Interviewer: How does a nanobody grip a helical surface where exposed aromatic rings lie among polar and charged side chains? That is the problem posed by this bacterial HPt domain-containing protein.

The target sequence is: MIYGKKSMNKQEIEFQESFLIIQKNYILKLQKQILRINIIKTELKADPPDENLLKELYQLAHSICGSSAMFNLLRISDIACELESLLKAILNSNTKYTNQYSQIVDLINQLNNKLSELEN

The starting nanobody is: QVKLEESGGGSVQTGGSLRLTCAASGRTSDIFRVGWFRQAPGKEREFVSGIYLRIGLTGYADSVKGRFTISRDNAKNTVDLQMNSLKPEDTAIYYCAAASKGQNLAGFSDNAYWGQGTQVTVSS

Computed backbone of the complex, before any changes:
Amino acid sequence: MIYGKKSMNKQEIEFQESFLIIQKNYILKLQKQILRINIIKTELKADPPDENLLKELYQLAHSICGSSAMFNLLRISDIACELESLLKAILNSNTKYTNQYSQIVDLINQLNNKLSELEN
Amino acid sequence: QVKLEESGGGSVQTGGSLRLTCAASGRTSDIFRVGWFRQAPGKEREFVSGIYLRIGLTGYADSVKGRFTISRDNAKNTVDLQMNSLKPEDTAIYYCAAASKGQNLAGFSDNAYWGQGTQVTVSS
């Protein structure tokens, strides 16, 4: 933001830049996590479910939901938290996997779209 | 939506200590980072210290490093500035500012909530 830069002194700018450095390092980790999510997406079938893949996907979504919010990546966090909640419901038998398969794929596609926006 | 109130200001002799508290109320879950700023008469407001609440990353102006410590209490929704080894040059009105969660990482003035300030006076 042009106005923000002009109104900040050097020490405030350095404070903000130290956050941006750790956020960039986090994005590298996020890229690796989403790469694994994409591999899981290619291995998942609409029917039958693969419980081990779903558990792994849940753990990745849980990790991204919490950590991306900490680094102010709120769009990524919202999508990951929605995916986490959906997978938790499936794994706890509160909803059927086959009814939710297309939504799982859609949320993964949304994650990829938002990650692509960060890389540019 | 977020209200900030500073407390703990006052008068102290050179070498003394004060502890400032920034208490937040309202939609405090929206707060992403908190900063302390100060303004002496006839000078521009300057950054003193800041903290990113979730990750705990802190920063300090060079003039206060080693003397001031910023800390948070998430349960009380407060951020404290412990000021030790105070000097007459630290005399100023001290303000806390809070920036909301979001995509905008500009400085505190863009999307910040500001307190009304608390006077710190350090005498010789």
């Amino acid at each position: 933001m042009i106005y923000g830069k002009k109104s900040m002194n050097k020490q405030e700018i350095e404070f903000q830049e130290s956050f941006l450095i750790i956020q960039k390092n986090y994005i590298l980790k996020l890229q690796k996590q989403i790469l694994r999510i994409n591999i899981i997406k290619t291995e998942l079938k609409a029917d039958p479910p693969d419980e081990n893949l779903l558990k792994e996907l849940y753990q990745l979504a849980h990790s991204i939901c919490g950590s991306s919010a900490m680094f102010n990546l709120l769009r990524i966090s919202d999508i990951a938290c929605e995916l986490e909640s959906l997978l938790k419901a499936i794994l706890n038998s509160n909803t059927k996997y086959t009814n939710q398969y297309s939504q799982i794929v859609d949320l993964i596609n949304q994650l990829n779209n938002k990650l692509s926006e960060l890389e540019n | 939506q977020v209200k900030l109130e500073e407390s703990g200001g006052g008068s102290v002799q050179t070498g003394g200590s004060l502890r400032l508290t920034c208490a937040a109320s309202g939609r405090t879950s929206d707060i992403f980072r908190v900063g302390w700023f100060r303004q002496a008469p006839g000078k521009e407001r300057e950054f003193v210290s800041g903290i990113y609440l979730r990750i705990g990353l802190t920063g300090y102006a060079d003039s206060v490093k080693g003397r001031f410590t910023i800390s948070r209490d998430n349960a009380k929704n407060t951020v404290d500035l412990q000021m030790n080894s105070l000097k007459p040059e630290d005399t100023a009105i001290y303000y806390c500012a809070a920036a909301s969660k979001g995509q905008n990482l500009a400085g505190f003035s863009d999307n910040a909530y500001w307190g009304q300030g608390t006077q710190v006076t350090v005498s010789s």

Designer: It has to cover the rings while accommodating their polar neighbors. Every structure and binding outcome here is predicted, not measured. Numbering runs sequentially along each chain, without an antibody scheme.

Initially, the binder's F32, F47, Y52, I55, L57, L105 and F108 surround the target's F15 and F19, while backbone hydrogen bonds reach the target's E12, Q16 and N72.

Interviewer: What does the replacement Y52L do in CDR2?

Designer: It is far inferior by the score. The binder's Y52 rests against the target's F15 and F19, and with leucine no reliable binding arrangement emerges. A flat ring probably suits these phenylalanines better than a branched chain.

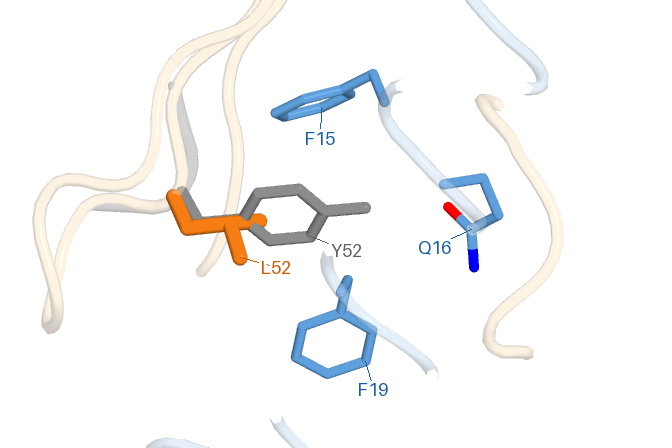
Y52L beside target F15, Q16 and F19, with the old side chain gray, the new one orange and target residues blue. Dashes in these pictures mark polar contacts in a single prediction; only those that persist from model to model count as bonds in the text.

Interviewer: And R54S, in the same loop?

Designer: That variant is expected to be a stronger binder and becomes the baseline. Arginine only leans on the target's M70. Serine keeps that contact and adds a hydrogen bond to the M70 backbone, which plausibly explains the gain.

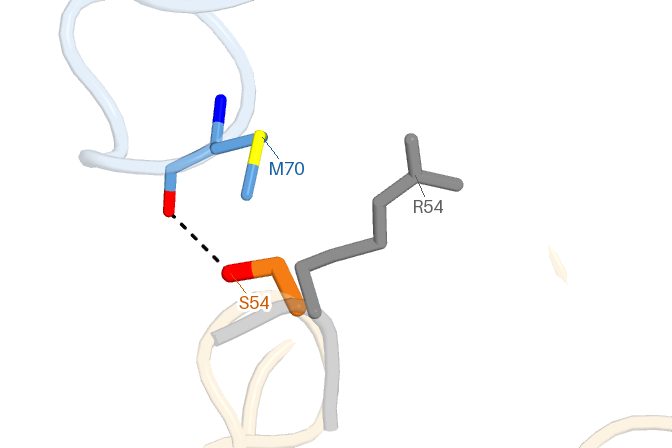
R54S beside target M70.

Interviewer: What about G50Y+T58M in CDR2?

Designer: The pair is expected to bind much more weakly. Both original residues just graze the target's F15, and the variant has no dependable pose. Added bulk may crowd the interface, though either replacement could be responsible.

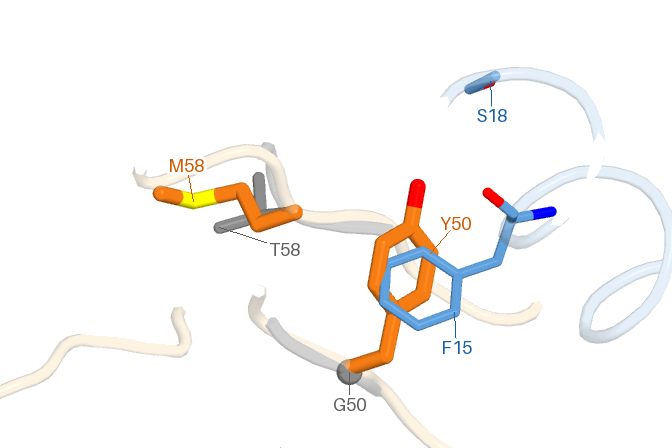
G50Y+T58M overlaid on the baseline pose, near target F15 and S18.

Interviewer: How does Y52W+S54R fare?

Designer: By the score, it is far inferior. Tryptophan keeps the target's F15 and F19, adds Q16 and hydrogen bonds to the F15 backbone, while the binder's K101 gains contact with target L74. But restoring arginine removes the bond to the M70 backbone. That probably contributes, leaving tryptophan's own effect uncertain.

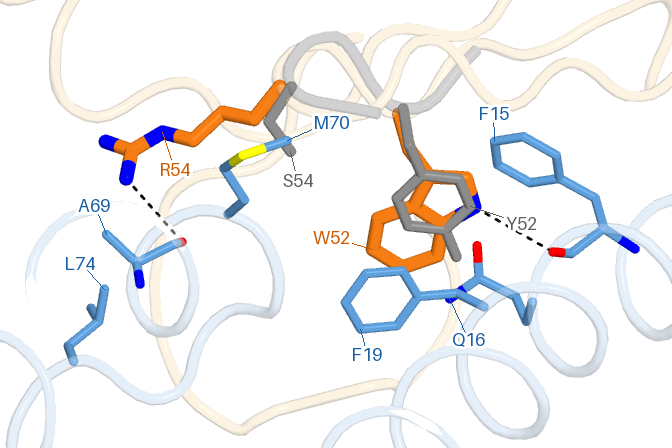
Y52W+S54R near target F15, Q16, F19 and M70.

Interviewer: What happens with G50K alone?

Designer: A much weaker binder is expected. Glycine scarcely meets the target's F15, and lysine leaves no credible docked arrangement. I infer that there is little room here for a side chain.

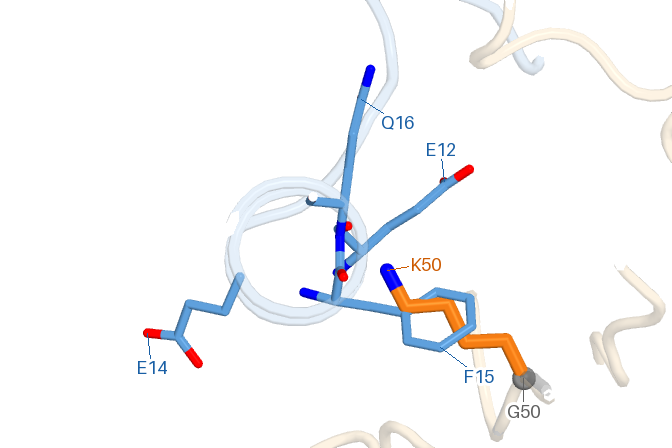
G50K overlaid on the baseline pose, near target E12, E14, F15 and Q16.

Interviewer: And G50D+F108L, spanning CDR2 and CDR3?

Designer: It is far inferior by the score. The baseline's F108 makes a backbone hydrogen bond to the target's E12, but this variant cannot be placed reliably. The result fits a need for glycine at 50, although losing the ring at 108 may also matter.

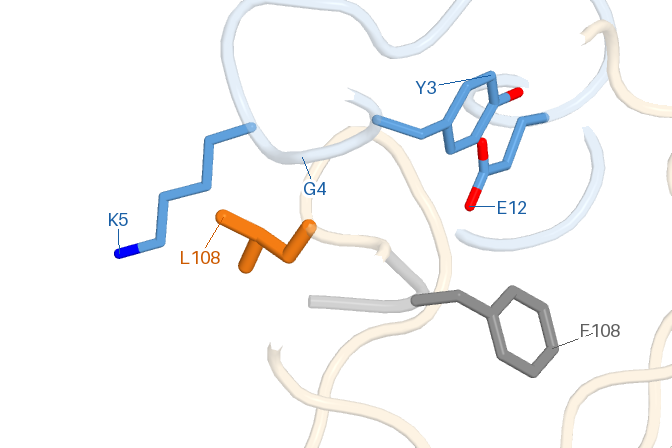
F108L overlaid on the baseline pose, near target Y3, G4, K5 and E12.

Interviewer: What of F32I in CDR1 together with L57A in CDR2?

Designer: Predicted binding is much weaker. The binder's F32 lies against target F19 and N72, and its L57 against S18, F19 and I22. With both smaller, the pose becomes uncertain, perhaps because F19 loses cover from two partners.

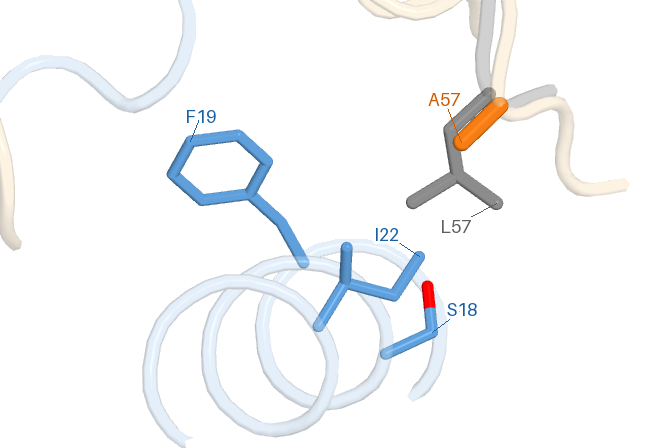
L57A beside target S18, F19 and I22.

Interviewer: Does N104Q in CDR3 change anything?

Designer: It is about level by the score, so the baseline stays. Neither amide holds a steady contact with the target, so the extra methylene probably has little to act on.

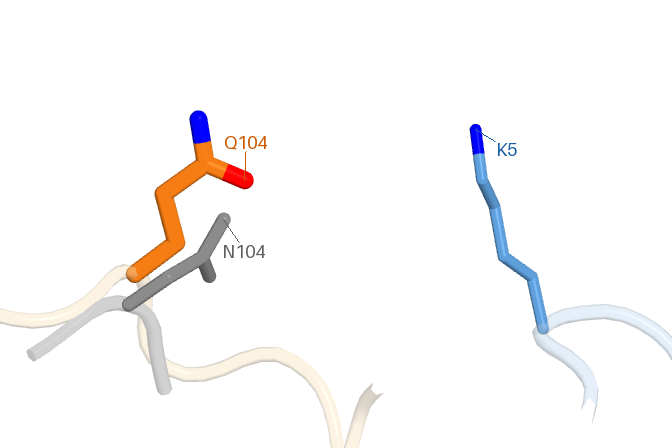
N104Q with target K5.

Interviewer: How about I51A+I55E in CDR2?

Designer: This is expected to be a far weaker binder. The binder's I51 only brushes target F15, but I55 nestles against F19, M70 and F71. No trustworthy pose remains. Burying a carboxylate there would be costly, though alanine might also loosen the loop's support.

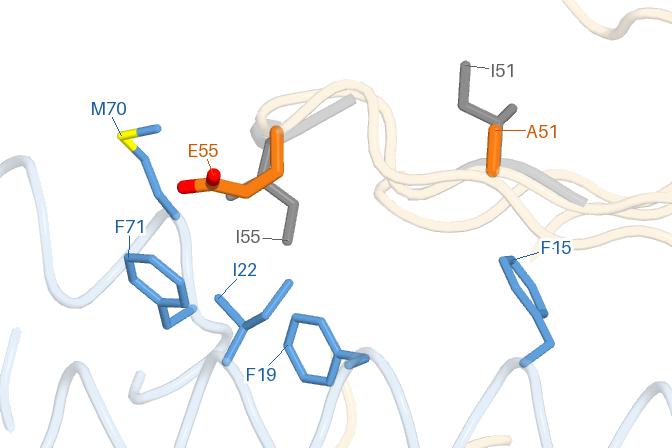
I51A+I55E overlaid on the baseline pose, near target F15, F19, M70 and F71.

Interviewer: And G107R in CDR3?

Designer: Expected binding is essentially unchanged, and the replacement is not kept. Glycine skims the target's M8, E12 and Q16, and arginine skims only Q16. The binder's L105 loses its backbone hydrogen bond to Q16, apparently at little net cost.

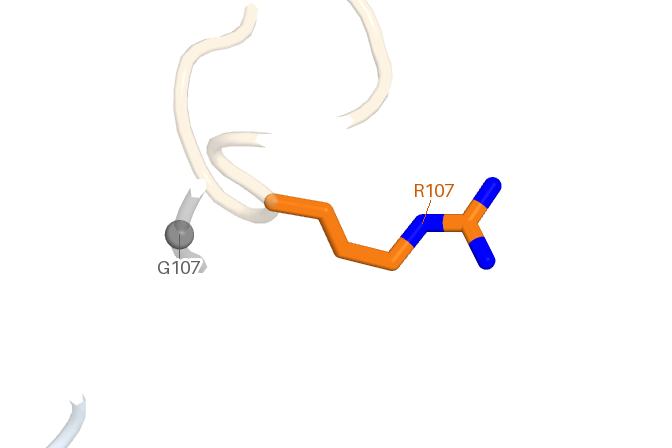
G107R with the old binder overlaid on the new pose and no target residue close enough to draw.

Interviewer: What does L57H+G107D do?

Designer: It is superior by the score and becomes the baseline, with S54 retained. Histidine keeps leucine's packing on target F19 and I22, adds F15 and hydrogen bonds to S18. A polar ring seems suited to this boundary between oily and polar surface. Aspartate only grazes Q16.

The pose also shifts. The binder's R33 now meets target F15 and Q16, and its D62 gains a backbone hydrogen bond to Q11, while those from L105 to Q16 and F108 to E12 disappear. Neither replacement can take the credit alone.

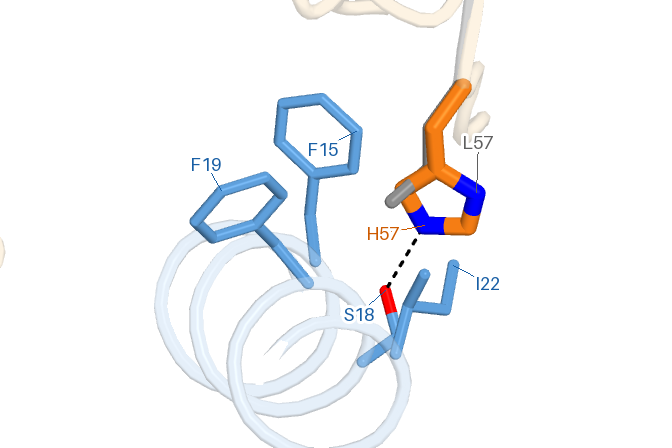
L57H beside target F15, S18, F19 and I22.

Interviewer: What about S54D+T58W in CDR2?

Designer: The prediction is for a much weaker binder. Aspartate loses serine's hydrogen bond and hardly reaches the target's M70, while tryptophan, like threonine, only brushes F15. The binder shifts, and its F108 leaves target Q16 and E17. Aspartate may be a poor partner for that backbone, but the effects cannot be separated.

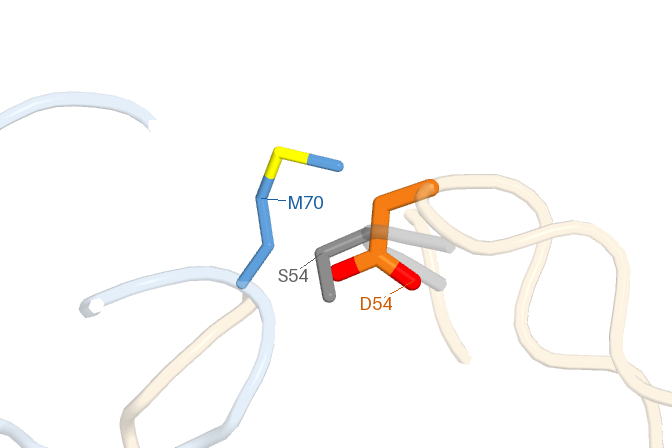
S54D beside target M70.

Interviewer: And K101T+S109M in CDR3?

Designer: That combination is far inferior by the score. Threonine retains lysine's contact with target L74, and position 109 trades a glancing contact with Q16 for one with S7. These small differences explain little. The cost may lie in a shifted pose, which takes the binder's R33 off Q16 and its F108 off Q16 and E17.

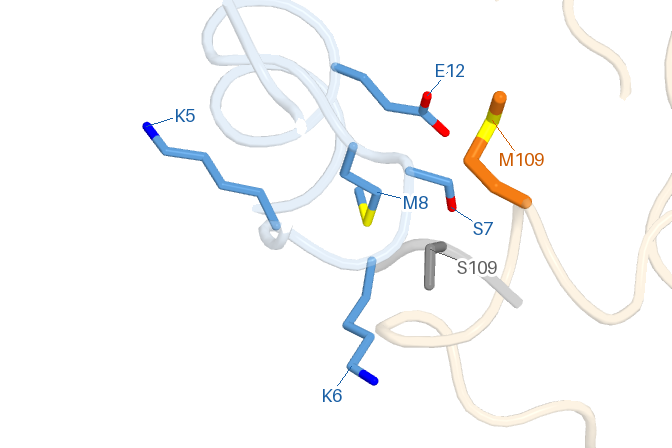
S109M near target K6, S7, M8 and E12.

Interviewer: How does F32L+Q103N, in CDR1 and CDR3, compare?

Designer: It is expected to bind far more weakly. The binder's F32 covers target F19 and N72, and its Q103 lies against R75. The variant finds no convincing pose. Both side chains may need their full reach, though neither is tested alone.

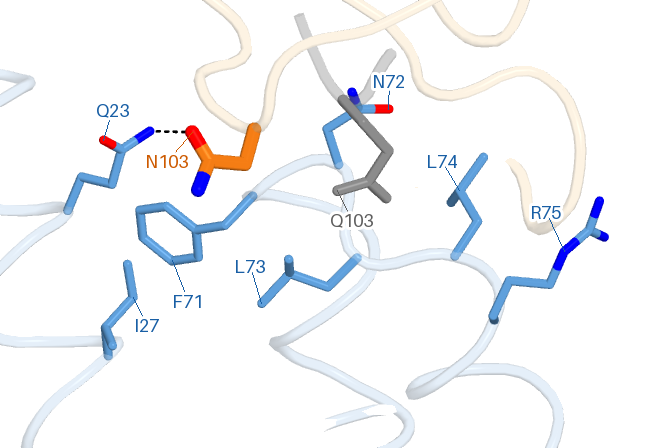
Q103N near target N72, L73, L74 and R75.

Interviewer: What about L105D in CDR3?

Designer: The score marks it as far inferior. In this baseline, leucine only grazes the target's Q23 and N72, yet aspartate leaves the pose unresolved. Those light contacts do not explain it. Leucine may support the loop, or a charge may be hard to accommodate.

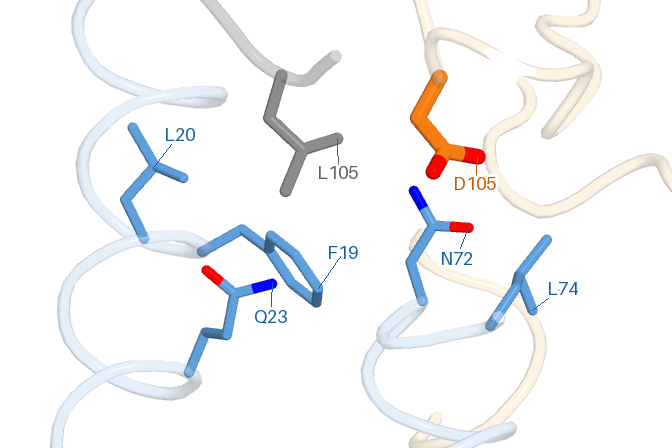
L105D overlaid on the baseline pose, near target F19, L20, Q23 and N72.

Interviewer: And G59H in CDR2?

Designer: Expect a much weaker binder. Glycine hardly meets the target's F15, whereas histidine presses on E14 and F15 and hydrogen bonds to Q11. The binder's D62 also gains a bond to Q11. But the pose moves: the binder's R33 leaves F15, and its F108 trades E17 and L20 for F15. The new contacts seem to displace more useful ones.

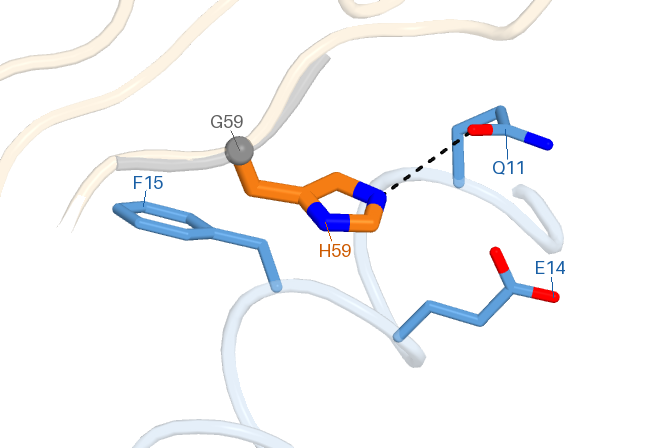
G59H beside target Q11, E14 and F15.

Interviewer: What does R33S+Y52L do across CDR1 and CDR2?

Designer: It is far inferior by the score. Serine loses arginine's contacts with target F15 and Q16, although leucine still reaches F15 and F19. In the shifted pose, the binder's R45 meets target Y3 and its A106 meets F15, but H57 leaves F19, F108 leaves Q16, and D62 loses its backbone bond to Q11. Since Y52L already fares badly alone, R33's share is unclear.

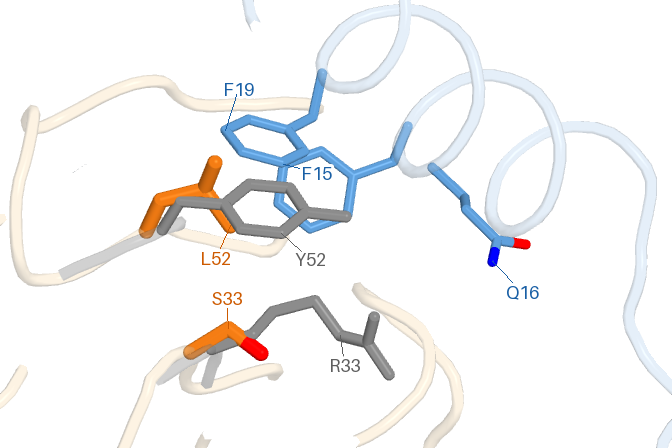
R33S+Y52L near target F15, Q16 and F19.

Interviewer: Which design comes out best overall?

Designer: R54S+L57H+G107D, which is expected to be a stronger binder than the start and has a confidently predicted interface.

Its sequence is: QVKLEESGGGSVQTGGSLRLTCAASGRTSDIFRVGWFRQAPGKEREFVSGIYLSIGHTGYADSVKGRFTISRDNAKNTVDLQMNSLKPEDTAIYYCAAASKGQNLADFSDNAYWGQGTQVTVSS

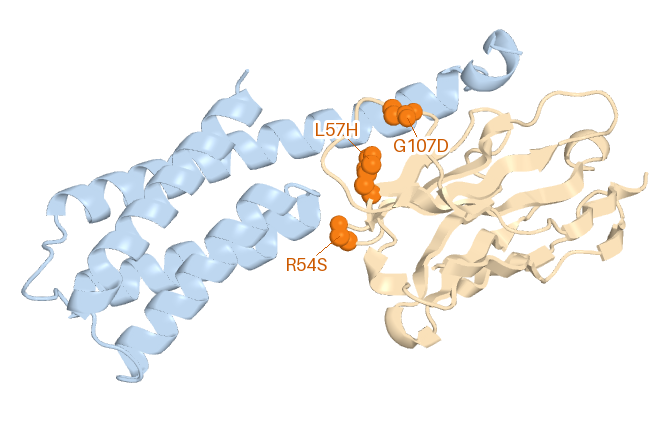
The final complex, with the target pale blue, the binder pale orange and side chains differing from the start as orange spheres.

Interviewer: So what does this target want from a binder?

Designer: The predictions favor aromatic and hydrophobic cover for the target's F15 and F19, supplied by the binder's F32, F47, Y52 and I55, with R33 alongside. Tyrosine at 52 has the most direct support. At the edges, they favor a small hydrogen-bonding serine at 54 for the target's M70 backbone, and histidine at 57 for S18, tested only with D107. The binder's F108 extends the interface across target M8, Q16, E17 and L20.

They favor keeping the binder's glycines at 50 and 59 and leucine at 105, while 104 and 107 appear more tolerant. They argue against shrinking the side chains around F19, putting an acid at binder position 55 or 105, and adding bulk that gains local contacts while disturbing the rest of the interface.